Student: I'd like to understand a nanobody aimed at ketosteroid isomerase from the Bacteroidota/Chlorobiota group. These are the two chains, each numbered sequentially from its first residue.
Target sequence: MCIRDRYMTVALGCDFGKMRQMVHQQYSYTGGDGQRREGPEVSTQTAEMYTNAFPDLKFEIKRMHSIGDTVVTEFIAHGTHRGELMGIEPTNRMVSVPVCNITEFRDEKIYSEREYFDNLLLMQQLGVEVGHAHA
Starting binder: QVQLQESGGGLVQPGGSLRLSCAASGSDIRFSYMGWYRQDPGKGRELVALIYDNGILLYAGSVKGRFTISRDNAKNTVYLEMSSLKPEDTAVYYCNAAVYEGFFETERFWGQGTQVTVSS
How does the starting design sit?

Tutor: In the model, CDR2 runs beside a target strand, with backbone hydrogen bonds from the binder's G55, L57, Y59 and G61 to the target's A133, G131, E129 and G127. L58 packs on I88, V128 and V130. In CDR3, F103 fills a patch made by Y29, R37, Q45, T46 and M49, while R108 forms a salt bridge with E89. Y33 in CDR1 packs on G87, and the binder's E105 lies near the target's E84, two negative charges close together. Keep in mind that every structure and every binding outcome we discuss is computed; none has been measured.

Student: Take that design as the first parent. How would E105R, which replaces the CDR3 residue near E84, change the binder's engagement with the target?

Tutor: It is predicted to strengthen engagement, so E105R is carried into the new parent. R105 now forms a salt bridge with E84. The likely reason is charge: a repulsion becomes an attraction. F104 does lose its packing on E48.

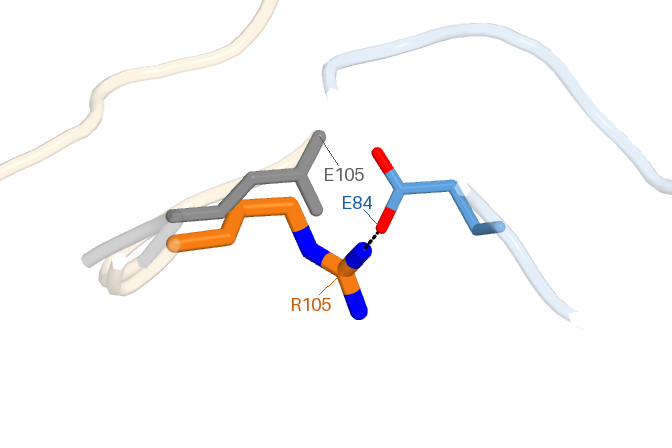
Close-up of E105R, with the old side chain in gray, the new one in orange and the target's E84 in blue. Throughout, dashed lines are the polar contacts of just the one model drawn; some don't hold up in repeat predictions, and the text doesn't count them.

Student: If we introduced G102S and R105D together, should we expect the binder to improve? In the parent, G102 only grazes R37, and R105 holds E84.

Tutor: No, a decline is predicted, and the parent stays. Neither S102 nor D105 keeps a lasting contact, although F104 gains packing on V42. Aspartate is negative, like E84, so it can't replace the salt bridge; that probably matters, but the paired mutations can't be separated.

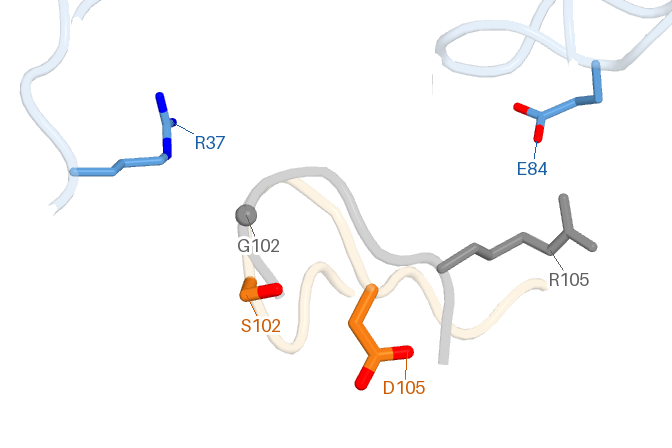
Close-up of R105D and G102S, with the target's R37 and E84.

Student: Can the Y33S, R108H candidate out-bind the parent? Y33 packs on G87, and R108 pairs with E89.

Tutor: No, it is predicted to fall far short, and the parent stays. The model finds no reliable placement for this candidate, so there are no new contacts to read. Serine is much smaller than tyrosine and has no ring to pack, which may contribute, but the pair hides each mutation's share.

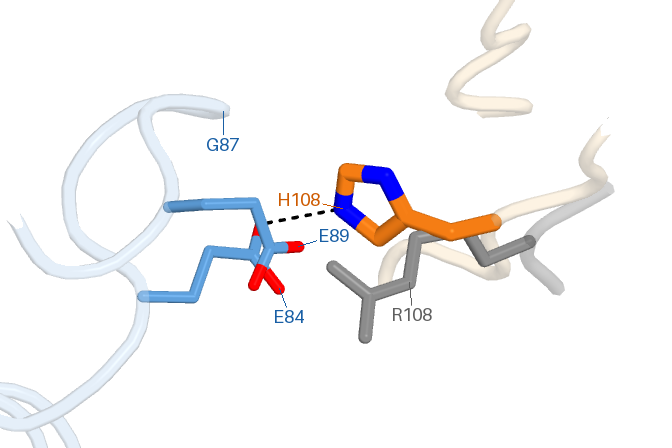
Close-up of R108H, with the target's E84, G87 and E89.

Student: Would you expect Y33F with F103M to help the binder engage the target? Y33 packs on G87, and F103 on Y29, R37, T46 and M49.

Tutor: Predicted engagement is essentially unaffected, so the parent is kept. F33 still packs on G87, while M103 makes only light contact with R37 and T46. R108 gains a salt bridge with E84, which may offset the lost packing.

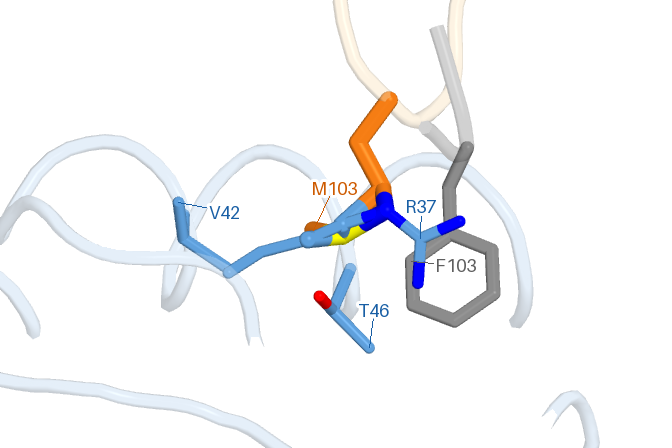
Close-up of F103M, with the old binder laid onto the new pose and the target's R37, V42 and T46.

Student: Should L57I be considered a downgrade from the parent? L57, in CDR2, bonds through its backbone to G131 and packs on G131, H132 and A133.

Tutor: No, the prediction is a lateral move, and the parent keeps L57. I57 repeats every one of those contacts. That makes sense, since both side chains are greasy and of similar size.

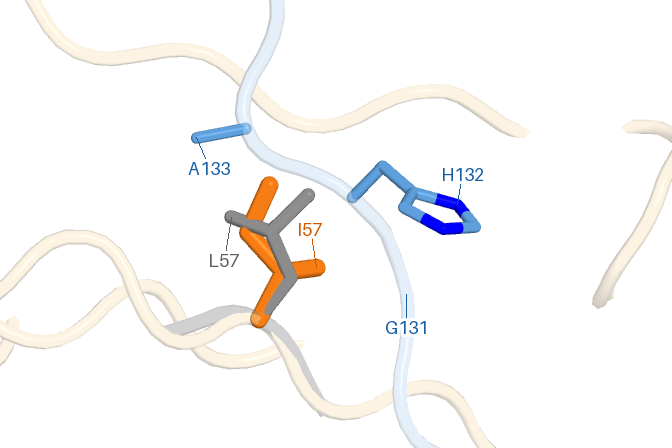
Close-up of L57I, with the target's G131, H132 and A133.

Student: How would E101K plus F103H change engagement? E101 has no steady contact, and F103 packs on Y29, R37, T46 and M49.

Tutor: It is predicted to strengthen engagement by a large margin, and both mutations join the parent. H103 packs on R37, E41, V42 and Q45, with a hydrogen bond to E41 and another from its backbone to Q45. Histidine can hydrogen-bond to a glutamate where phenylalanine can't, a plausible source of the gain. K101 still touches nothing steadily, yet its share remains untested.

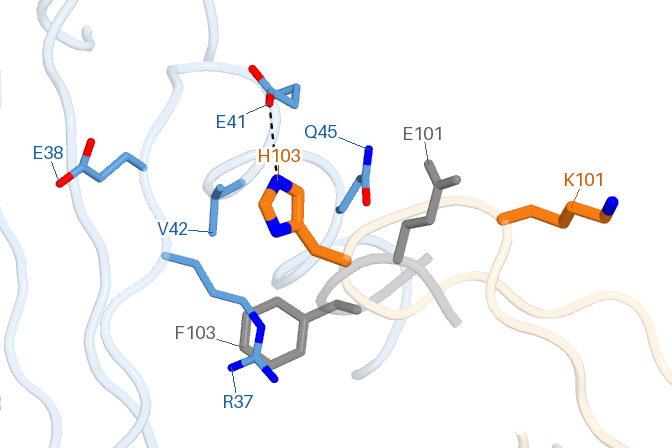
Close-up of F103H and E101K, with the old binder laid onto the new pose and the target's R37, E38, E41, V42 and Q45.

Student: If we introduced H103W and R108Y, should we expect improvement? H103 has the contacts you just described, and R108 packs on E84 and pairs with E89.

Tutor: No, a steep decline is predicted, so the parent stays. The model gives no trustworthy pose. Tyrosine lacks arginine's positive charge and so can't form the salt bridge with E89, but tryptophan's bulk could also be at fault.

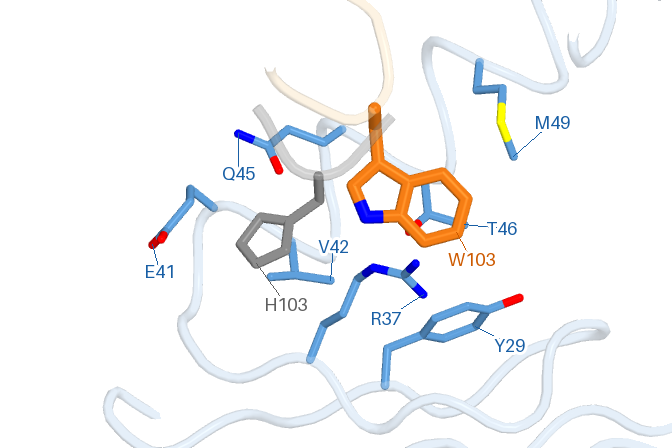
Close-up of H103W, with the target's Y29, R37, E41, V42, Q45, T46 and M49.

Student: Can the L58F candidate out-bind the parent? L58 packs on I88, M123, V128 and V130.

Tutor: No, it is predicted to fall short, and L58 stays. F58 keeps M123, V128 and V130 but loses I88, and G61 loses its backbone bond to G127. F104 gains a backbone bond to Q45, evidently not enough to compensate. The larger ring may simply suit this greasy site less well.

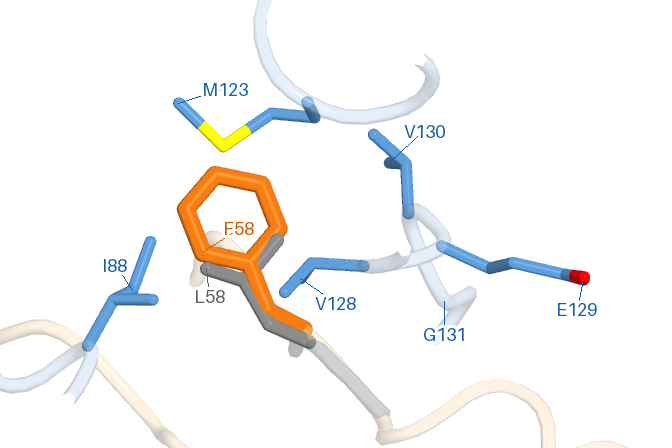
Close-up of L58F, with the target's I88, M123, V128, E129, V130 and G131.

Student: Would you expect Y33T alone to help? Y33 now packs on M86 and G87 and hydrogen-bonds to G87's backbone.

Tutor: No, it is predicted to hinder engagement badly, and the parent is unchanged. Again no dependable pose emerges. Threonine retains a hydroxyl but has no aromatic ring, so the ring is probably what this spot needs.

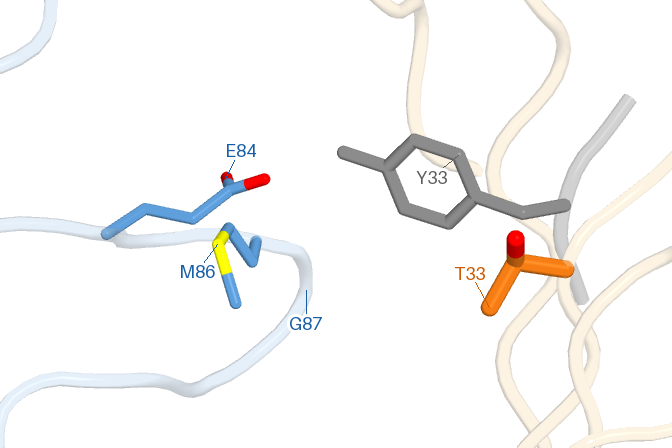
Close-up of Y33T, with the target's E84, M86 and G87.

Student: Is D28T with H103Y a downgrade? D28 has no steady contact, while H103 packs on R37, E41, V42 and Q45 and bonds to E41.

Tutor: No, it is predicted to be roughly level, so the parent stands. Y103 keeps the same packing and the backbone bond to Q45, but its side chain bonds to E38's backbone instead of E41. Both side chains pair a ring with hydrogen-bonding ability, which may explain the tie. T28 still touches nothing steadily.

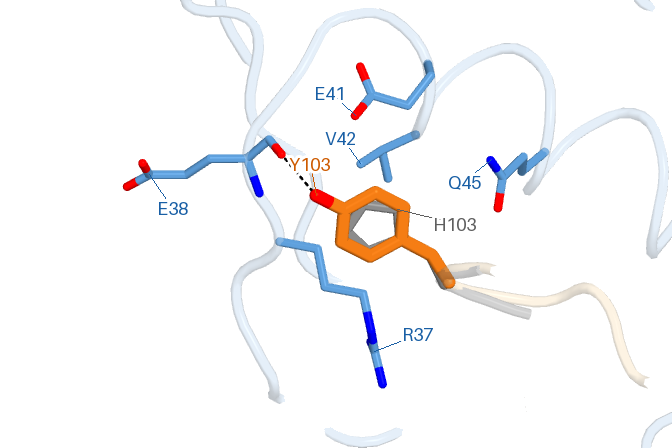
Close-up of H103Y, with the target's R37, E38, E41, V42 and Q45.

Student: How would R108F on its own change engagement? R108 packs on E84 and pairs with E89.

Tutor: It is predicted to weaken engagement severely, and R108 stays. The model offers no confident placement. Phenylalanine is uncharged, so it can't answer the two glutamates, and here no second mutation shares the blame.

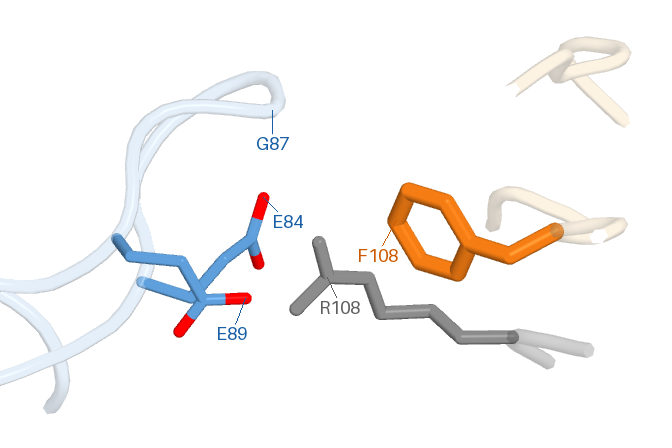
Close-up of R108F, with the target's E84, G87 and E89.

Student: If we introduced L57Y, should we expect improvement? L57 packs on G131 and A133 and keeps its backbone bond to G131.

Tutor: No, a decline is predicted, and the parent keeps L57. Y57 retains those contacts and adds H132 and H134, so the contacts don't explain the result. Tyrosine's extra bulk may carry a cost they don't show.

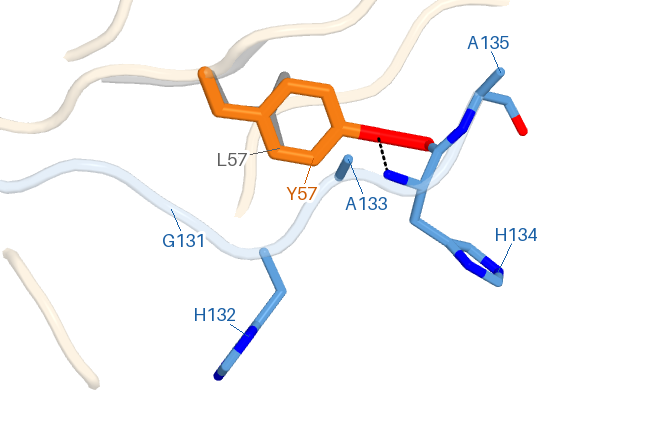
Close-up of L57Y, with the target's G131, H132, A133, H134 and A135.

Student: Can the R30P, G55D candidate out-bind the parent? R30 has no steady contact, and G55 just grazes A133.

Tutor: Yes, it is predicted to do better, and both mutations enter the parent. D55 packs on A133 and bonds to it backbone to backbone. Aspartate has a side chain to pack where glycine has none, which may help. P30 makes no steady contact, though its contribution can't be ruled out.

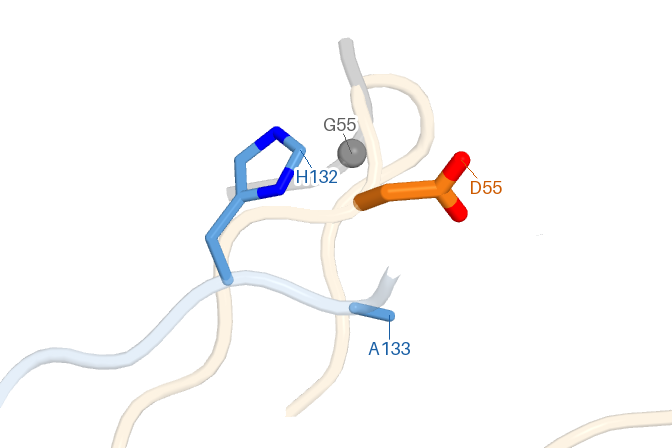
Close-up of G55D, with the target's H132 and A133.

Student: Would you expect Y33K with R105N to help? Y33 packs on M86 and G87, and R105 packs on Q45 and now pairs with E48.

Tutor: No, it should hinder engagement greatly, according to the prediction, and the parent remains. No pose is reliable. Lysine lacks tyrosine's ring and asparagine lacks arginine's charge, so either loss could contribute.

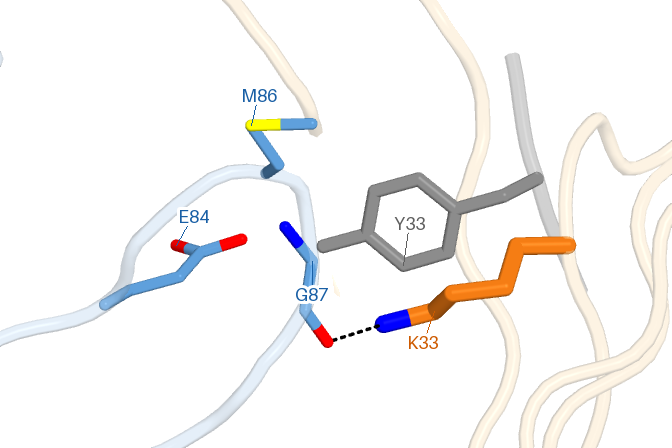
Close-up of Y33K, with the target's E84, M86 and G87.

Student: Is L57H with Y59N a downgrade? L57 packs on G131, H132 and A133, and both residues make backbone bonds, to G131 and E129.

Tutor: Yes, a downgrade is predicted, and the parent stays. Both backbone bonds survive, but H57 loses its packing on A133. Histidine is more polar than leucine, which may suit this packing spot less, though Y59N could also contribute.

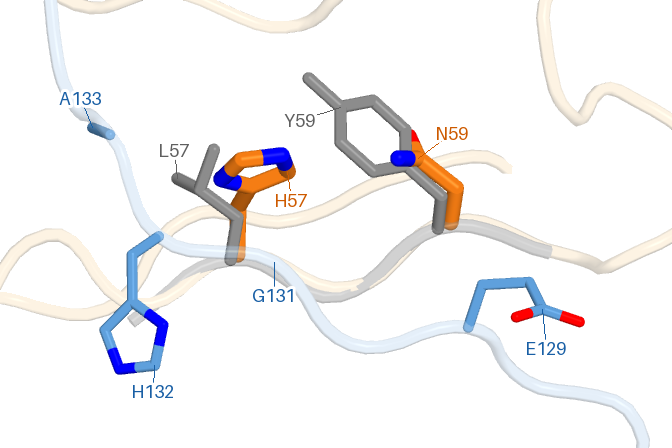
Close-up of L57H and Y59N, with the target's E129, G131, H132 and A133.

Student: So which design is the overall best?

Tutor: The parent carrying R30P, G55D, E101K, F103H and E105R, predicted to bind far better than the start.
Final binder: QVQLQESGGGLVQPGGSLRLSCAASGSDIPFSYMGWYRQDPGKGRELVALIYDNDILLYAGSVKGRFTISRDNAKNTVYLEMSSLKPEDTAVYYCNAAVYKGHFRTERFWGQGTQVTVSS

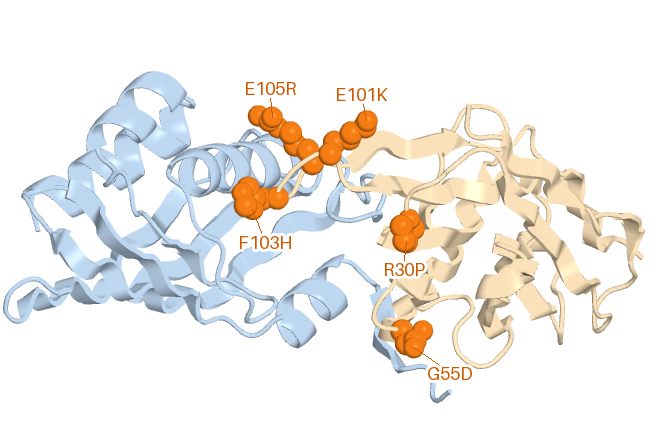
The whole final complex, with the target in pale blue, the binder in pale orange and the side chains that differ from the start as orange spheres.

Student: What does this target want from a binder?

Tutor: The predictions favor an aromatic residue at 33, against M86 and G87. Serine, threonine and lysine all fare far worse there, threonine even alone; phenylalanine holds level, though alongside F103M. They favor arginine at 108, facing E84 and E89, since R108F alone is very costly. Position 105 also seems to want a positive charge, near E84 and E48: E105R helps by itself, while the losses with aspartate and asparagine came in pairs.

At 103, a ring that can hydrogen-bond looks best beside E38, E41 and Q45. Histidine and tyrosine rank about level, tryptophan is doubtful, and all of these were tested with partner mutations. In the final model, F104 covers the greasy patch around Y29 and M49.

Along the strand from G127 to A133, keep the backbone pairing and a compact, greasy residue at 57: leucine or isoleucine rather than tyrosine, and probably not histidine. Leucine is also preferred over phenylalanine at 58. Aspartate at 55 looks useful, with the caveat that it arrived with R30P. Above all, avoid giving up the ring at 33 or the charge at 108.